Designing a minibinder against an archaeal metal-dependent transcriptional regulator

A methionine on one helix of the target, with two glutamates close by, gave this site its character: a flexible, oily side chain beside a patch of negative charge. The target was a metal-dependent transcriptional regulator from Archaea, possibly just one domain of it, and the binder was a helical protein of 94 residues. Every structure and outcome described here came from a model's prediction, and none from experiment.

Target sequence: MEERAVTPEDGTMSSNTSEALEMYIKTVYDLEKNGERARTKEIARKLGVKEPSVTEMLQKLKRKSFVKYKRYHGATLTSKGRRLAKDLTGP

Starting binder sequence: NRRDEIIQILQRRLIRLQRNVRYVIRRGDSDREKINMLLWKINFLIDIVRHQRRRASEPEQRRELDRIERELRKLRRIFQRFIRRIRRRRRRSQ

Predicted complex (target, then binder):
């Protein structure tokens, strides 16, 4: 298992990034670009999933440093999260 | 080459998505959450493929990404046809 090169742009698409994680990050990114707050209700509506599932994933994304998330306040992307979103589908 | 690695990831996701969609269609599975998630995944993967296509400079990479996009668009048409039939049945039963 060779260590991947360390770069200042960590947070890029790789085999280590799950598709589910990418879907949520893309959703938050799109909401932010539209001037919308990425709250659990909005994310759930966009992805067609239940709000408890969204809360669970946002906590996982927070632990992985892709989002900042506080209950009842919604989510925002970190620099790492924003870089991944741009790497996936562009600005 | 990093873009070659990304193309391999996208190819594997295409294959898995084809299998999952075909299974849902064969079973006539009408679970709304599952259907919505698969349709979302198809559209998401198309967006990723198009983004990588715009950035690909190698002709072989472009051809492979074009092929993946064509397969995804075909899969989307098939799945959308299935979804319309499920929705039509639900409306008639109400």
């Amino acid at each position: 298992m060779e260590e991947r090169a360390v770069t200042p742009e960590d947070g890029t698409m790789s085999s280590n990034t799950s598709e589910a994680l990418e879907m949520y990050i893309k959703t938050v990114y799109d909401l932010e670009k539209n001037g919308e707050r990425a709250r659990t209700k909005e994310i759930a509506r966009k992805l067609g999933v239940k709000e408890p599932s969204v809360t669970e994933m946002l906590q996982k994304l927070k632990r992985k440093s892709f989002v900042k998330y506080k209950r009842y306040h919604g989510a925002t992307l970190t620099s790492k999260g924003r870089r991944l979103a741009k790497d996936l589908t562009g600005p | 080459n990093r873009r070659d690695e990304i193309i391999q990831i996208l190819q594997r996701r295409l294959i898995r998505l084809q299998r999952n969609v075909r299974y849902v269609i064969r079973r006539g599975d009408s679970d709304r959450e599952k259907i919505n998630m698969l349709l979302w995944k198809i559209n998401f993967l198309i967006d990723i493929v198009r983004h990588q296509r715009r950035r690909a400079s190698e002709p072989e990479q472009r051809r492979e990404l074009d092929r993946i996009e064509r397969e995804l668009r075909k899969l989307r048409r098939i799945f959308q046809r299935f979804i319309r039939r499920i929705r039509r049945r639900r409306r008639r039963s109400q």

That methionine, Met23, lay against Met37, Trp40, Lys41 and Phe44 of the binder's second helix. Farther along that helix, Ile48 and His51 met the target's C-terminal stretch around Leu88. On the binder's first helix, Ile9 and Leu10 touched target Met13, while Arg13 and Arg2 formed salt bridges with target Glu22 and Asp87, respectively.

Trial 1 made E33H/M37W, and the prediction placed it above the starting design. Binder Met37 had touched only target Met23, whereas the broad tryptophan ring also reached Ala20, Tyr24, Leu47 and Val49. Binder position 33 traded contact with target Val49 for a hydrogen bond to the backbone of Gly48. Fuller coverage of a hydrophobic patch was a plausible reason for the gain, although neither mutation was tested alone. Both were carried forward in the running best.

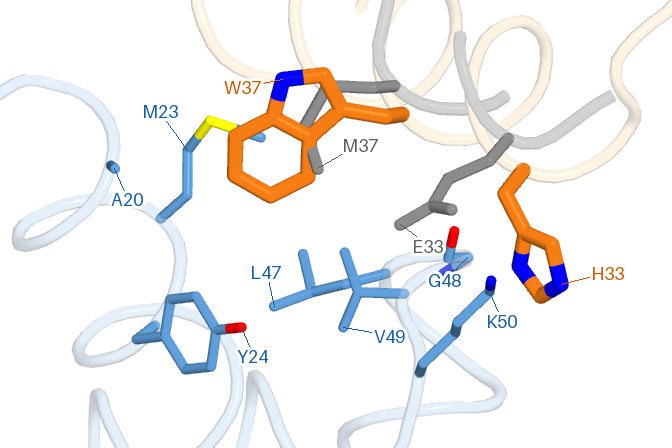
M37W and E33H near target Met23, Tyr24, Leu47, Gly48 and Val49, with old side chains in gray, new ones in orange and target residues in blue. Only one of the repeated predictions is pictured each time, with dashes for its possible hydrogen bonds; a bond that most other predictions lack is treated as absent in the text.

Trial 2, L10I/R16H/K41S/L45I, appeared to compromise predicted binding severely. Binder Lys41 had rested on target Met23 and paired with Glu19, and serine has neither the reach nor the charge to do the same. The other three residues had only grazed the target. The variant could not be placed reliably, so blaming the lost lysine remained an inference.

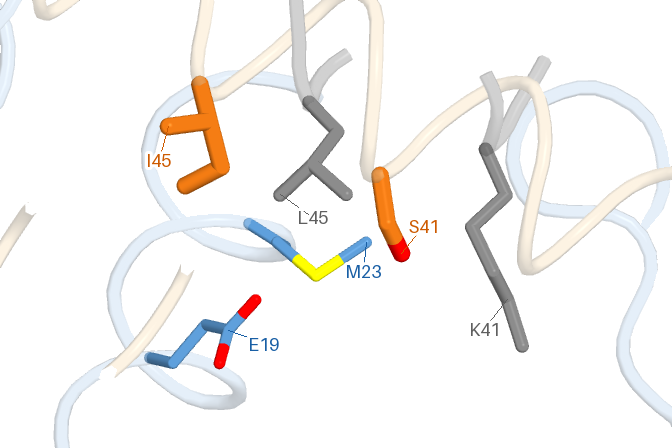
K41S and L45I beside target Glu19 and Met23.

In trial 3, the R13W/N36F/F44W/R54H variant probably bound far worse, according to the model, which found no dependable arrangement for it. Binder Arg13 had paired with target Glu22 and hydrogen-bonded to the backbone of Thr17, while binder Phe44 had nestled among target Glu22, Met23, Lys26, Leu88 and Thr89. Tryptophan removed the charge at the first position and may have crowded the second. Binder Asn36 and Arg54 had been peripheral.

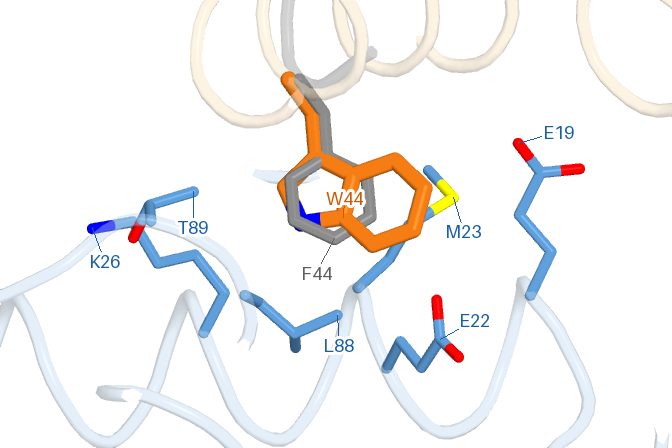
F44W laid onto the earlier design's pose, among target Glu22, Met23, Lys26 and Leu88.

The R13H/I48V variant of trial 4 was expected to bind much less tightly than the running best, and its position on the target was uncertain. Histidine is shorter than arginine and mostly neutral, making it an unlikely substitute in the salt bridge to target Glu22. Valine also trimmed a carbon from the side chain that had touched target Leu88. This trial alone could not separate the two effects.

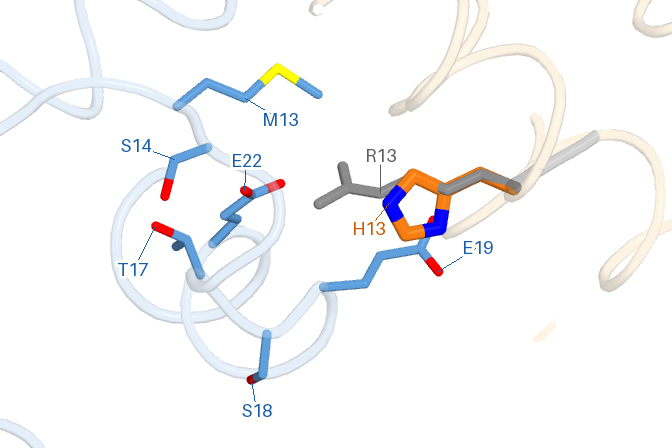
R13H laid onto the earlier design's pose, near target Thr17, Glu19 and Glu22.

For trial 5, R2M/N36D/I48R/H51F, the calculation put the variant far below the running best. The binder docked differently. Its position 2 lost the links to target Asp87 and the Met13 backbone, and Phe51 could not reproduce the histidine's hydrogen bond to the backbone of target Lys86. Binder Arg48 lay against target Pro91 instead of Leu88, perhaps because a charge suited that leucine poorly, and binder Asp36 made no lasting contact.

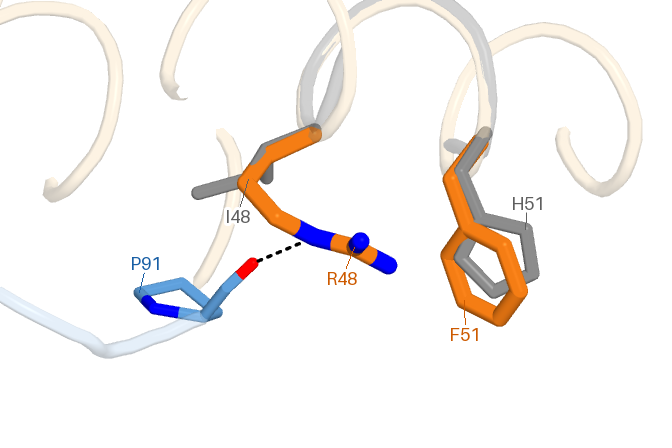
H51F and I48R near target Pro91, with the old binder laid onto the new pose.

Trial 6, R2E/F44Y/H51N/R54K, appeared to weaken modelled binding greatly. Binder Tyr44 gained a hydrogen bond to target Glu22 but no longer reached Leu88 or Thr89. Binder Asn51 kept only target Thr89 from the histidine's contacts, and Lys54 stayed clear of the interface. At position 2, an acid replaced the binder's partner for target Asp87. The new hydrogen bond evidently did not offset the losses around the target's C-terminus.

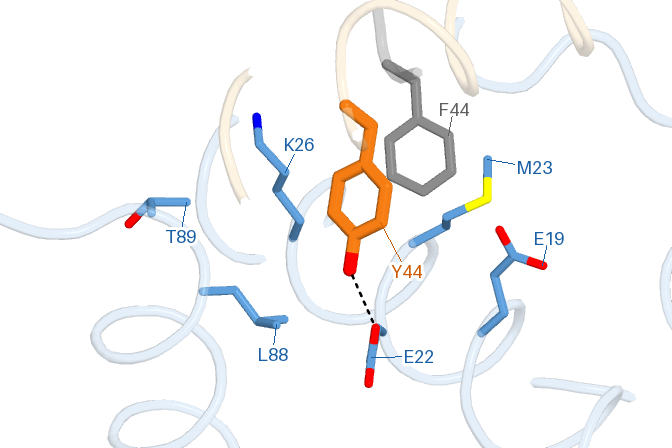
F44Y among target Glu22, Met23, Lys26, Leu88 and Thr89.

In trial 7, W40Q/K41R was predicted to bind about as well as the running best, and it was not kept. Binder Trp40 had covered target Met23, Lys26 and Leu47, whereas glutamine touched only Leu47. Binder Arg41 preserved the salt bridge to target Glu19 and the contact with Met23. The large ring at position 40 therefore seemed dispensable, unless the arginine was compensating for it.

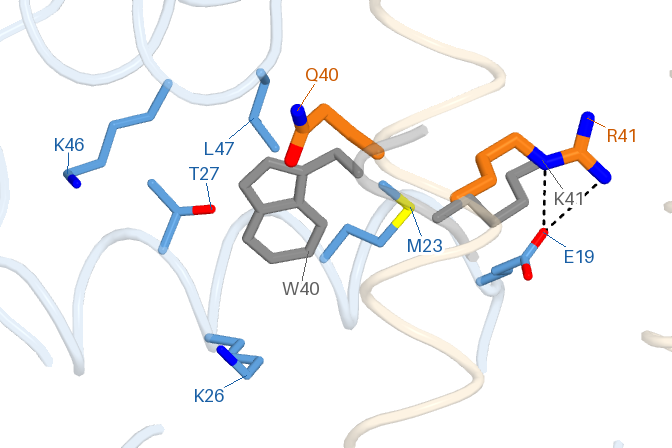
W40Q and K41R beside target Glu19, Met23, Lys26 and Leu47.

Trial 8 gave R2Q/R13Y/H33L/F44Y, expected to hold the target far less tightly than the running best. It removed the binder arginines that had paired with target Asp87 and Glu22, replaced the histidine beside target Gly48, and added a hydroxyl to the ring on target Met23. No trustworthy complex emerged, so contacts could not show which loss mattered most.

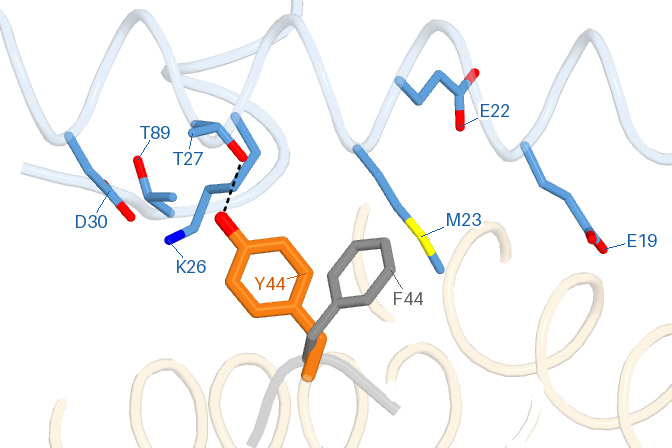
F44Y near target Glu22, Met23, Lys26 and Asp30.

Modelling of W37Y/K41M/F44Y/H51T in trial 9 placed it far below the running best. Binder Tyr37 retained only Met23 from the target patch that tryptophan had covered. Binder Met41 still lay against target Glu19 but could not pair with its charge, and Thr51 lost the bond to target Lys86. Binder Tyr44 again bonded to target Glu22 while leaving Leu88. New hydrogen bonds from binder Gln52 and Arg55 to the target backbone did not rescue the design.

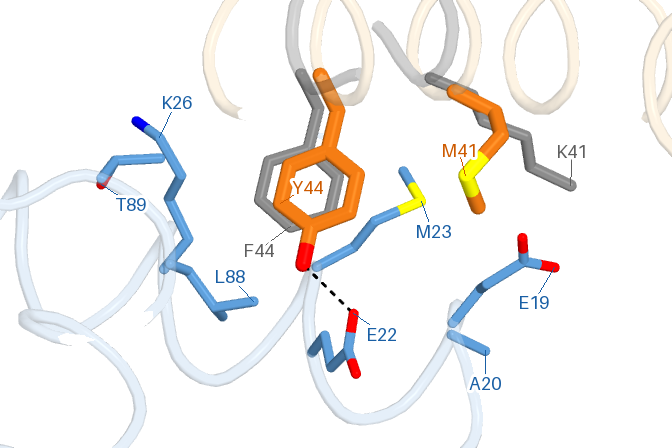
F44Y and K41M among target Glu19, Glu22, Met23 and Lys26.

Trial 10, R13N/I48M, appeared to damage predicted binding badly, leaving no reliable docking. Asparagine is polar, but it lacks the length and charge with which binder Arg13 had engaged target Glu22. Methionine might also have fitted target Leu88 less well than the branched isoleucine. The result echoed trial 4, which had altered the same two positions.

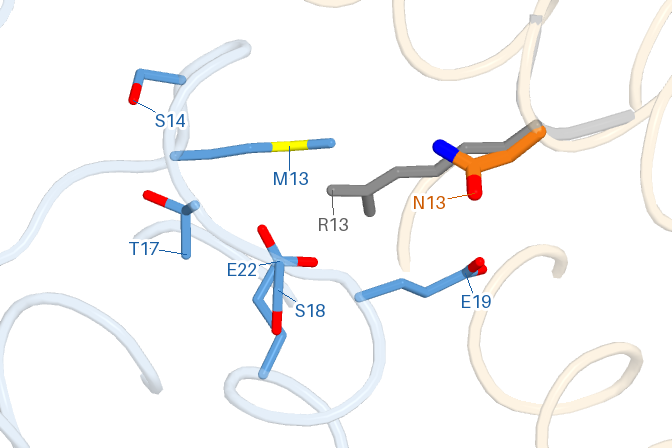
R13N laid onto the earlier design's pose, beside target Thr17, Glu19 and Glu22.

The R13K/R16D/L45Y/I48V variant of trial 11 was expected to bind much more weakly than the running best. Binder Lys13 kept a positive charge but paired with target Glu3 and Glu19 instead of Glu22. The binder shifted, its Ile9 left target Ser14 and Ser15, and its Val48 only brushed target Leu88. Binder Tyr45 gained a hydrogen bond to target Glu19, though the new Asp16 may have repelled that glutamate.

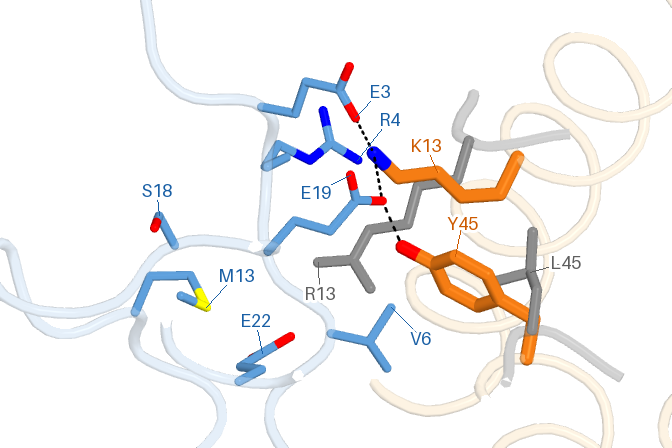
R13K and L45Y near target Glu3, Glu19 and Glu22.

Trial 12 made W40Q/L45N/R55K/I86V, which the prediction placed above the running best. Binder Leu45 had hardly met target Glu19, whereas asparagine hydrogen-bonded to it, and binder Ile6 and Ile48 gained contact with target Met13. Binder Gln40 again touched only target Leu47, while positions 55 and 86 made no persistent contact before or after. Since W40Q had been part of a neutral pair, giving the glutamate a polar partner was an attractive but unproven explanation. All four mutations were carried forward.

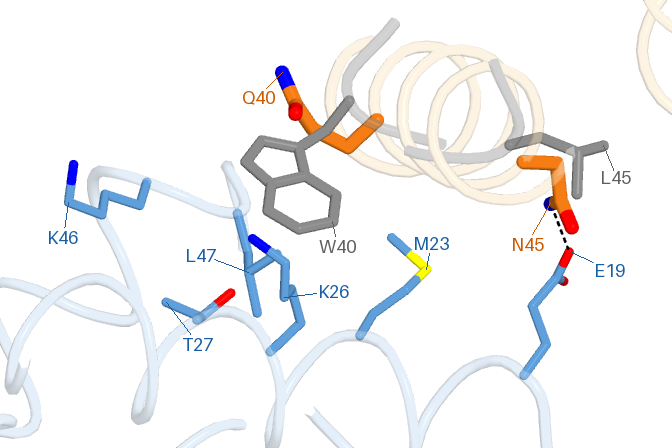
W40Q and L45N beside target Glu19, Met23 and Leu47.

Trial 13, K34Q/K41R/I48V/F79L, appeared neutral for predicted binding and was not retained. Binder Arg41 met target Glu19 and Met23 as lysine had, and Val48 maintained contact with target Met13 and Leu88. Binder positions 34 and 79 stayed off the target. This tolerance of valine, albeit in a newer background, suggested that its companion mutations had caused the losses in trials 4 and 11.

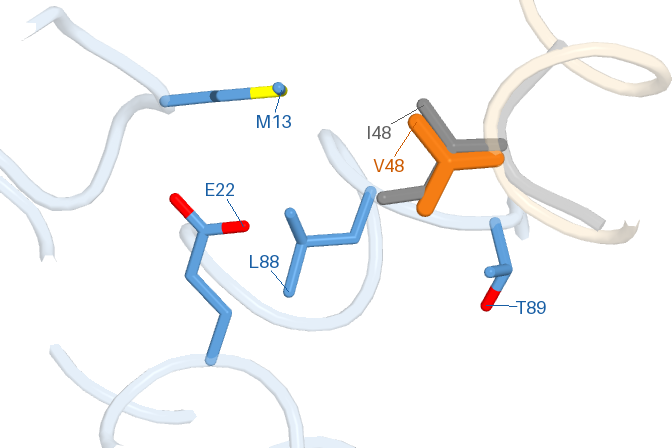
I48V near target Met13 and Leu88.

In trial 14, the I9F/L10A/R13K/L17I variant probably bound worse, by the model's estimate. Binder Ile9 had lain along the target loop of Met13, Ser14 and Ser15, but Phe9, Ala10 and Ile17 of the variant held no stable contacts. Binder Lys13 again paired with target Glu19 in place of Glu22. The binder shifted and its Arg2 and Ile6 let go, suggesting a loosened first helix, despite a new salt bridge from binder Asp47 to target Lys26.

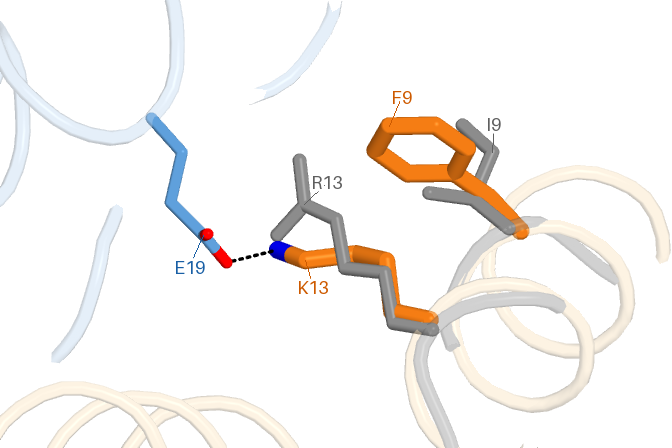
R13K and I9F with target Glu19, the old binder laid onto the new pose.

The N36A/K41R/D47S/I48V variant of trial 15 was expected to bind more tightly than the running best, and all four mutations were kept. Binder Arg41 and Val48 preserved their predecessors' contacts. Binder Ala36 only skimmed target Leu47 and Gly48, as Ser47 did target Leu88 and Thr89, while binder His51 regained its hydrogen bond to the backbone of target Lys86. Comparison with trial 13 pointed toward the two smaller residues at the rim, but their own contacts did not explain the gain.

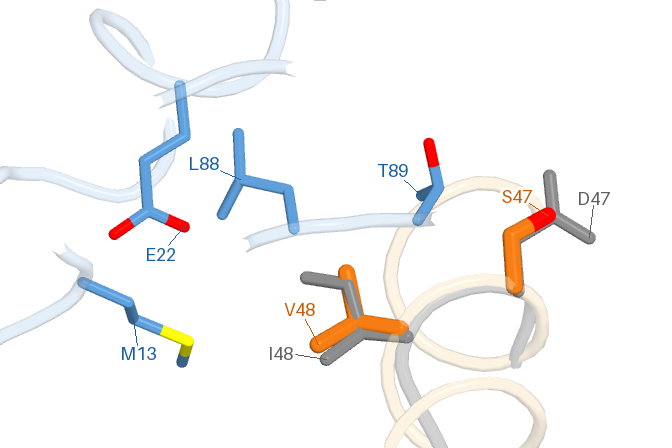
I48V and D47S beside target Met13, Leu88 and Thr89.

For trial 16, R2I/R13K/F44W/V48I, the calculation put the variant far below the running best. Binder Trp44 added contacts with target Glu19 and Thr89, yet the binder slid, and its positions 2, 6, 9 and 48 all lost target Met13. The salt bridges to target Asp87 and Glu22 also disappeared. Broader contact at one position had apparently counted for less than the grip of the first helix.

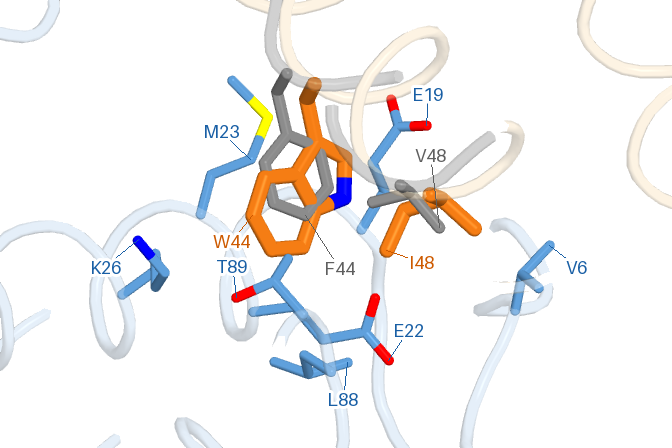
F44W and V48I among target Glu19, Glu22, Met23 and Leu88.

Trial 17, R13S/R41I/F44Q/N45L, appeared to impair predicted binding severely. The binder adopted another orientation, with its Ile41 and Leu45 against target Ala20, its Gln44 bonded to target Tyr24 and its Ser13 bonded to the backbone of target Glu19. Removing two positive charges, an amide and the central aromatic ring probably erased much of the match to the glutamates and their neighboring methionine.

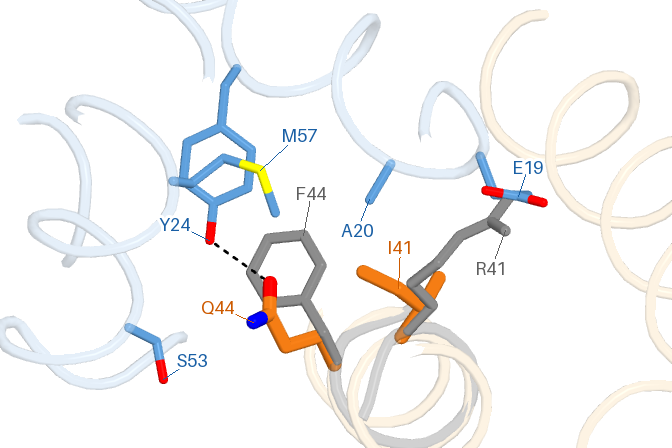
F44Q and R41I near target Glu19, Ala20 and Tyr24, with the old binder laid onto the new pose.

The best design overall came from trial 15. It carried E33H/N36A/M37W/W40Q/K41R/L45N/D47S/I48V/R55K/I86V, had a confidently modelled interface, and was predicted to bind far better than the start.

Final binder sequence: NRRDEIIQILQRRLIRLQRNVRYVIRRGDSDRHKIAWLLQRINFNISVVRHQRRKASEPEQRRELDRIERELRKLRRIFQRFIRRVRRRRRRSQ

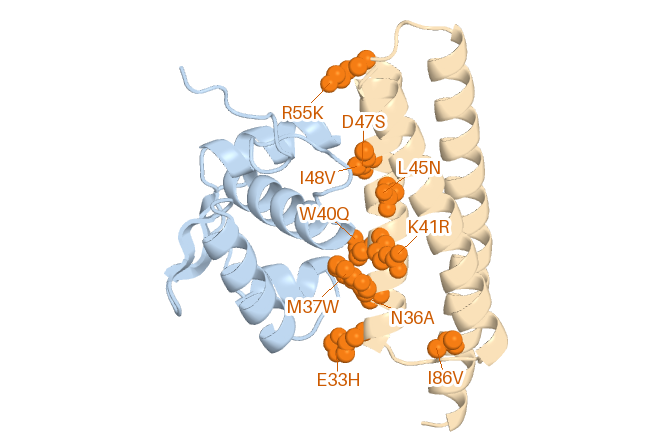
The final complex, with the target in pale blue, the binder in pale orange and side chains that differ from the start as orange spheres.

Taken together, the predictions favored a hydrophobic center on the binder's second helix: tryptophan at 37 across the target patch around Met23 and Leu47, phenylalanine at 44 between target Met23 and Leu88, and valine or isoleucine at 48 against target Met13 and Leu88. Beside it, they favored binder Arg13 for target Glu22, and lysine or arginine at 41 together with Asn45 for target Glu19. Binder Arg2, Ile6 and Ile9 held the target's Met13 loop, with Arg2 also reaching target Asp87, and binder His33 and His51 bonded to the target backbone. Smaller side chains sufficed at binder positions 36, 40 and 47.

The predictions disfavored every variant that replaced binder Arg2, Arg13, Phe44 or His51, or removed the positive charge at 41. Because mutations always came in groups, these were patterns without proof for any single residue. Even so, they argued for avoiding substitutions that look conservative, such as lysine at 13 and tyrosine or tryptophan at 44, along with any change that pulled the first helix off the target's Met13 loop.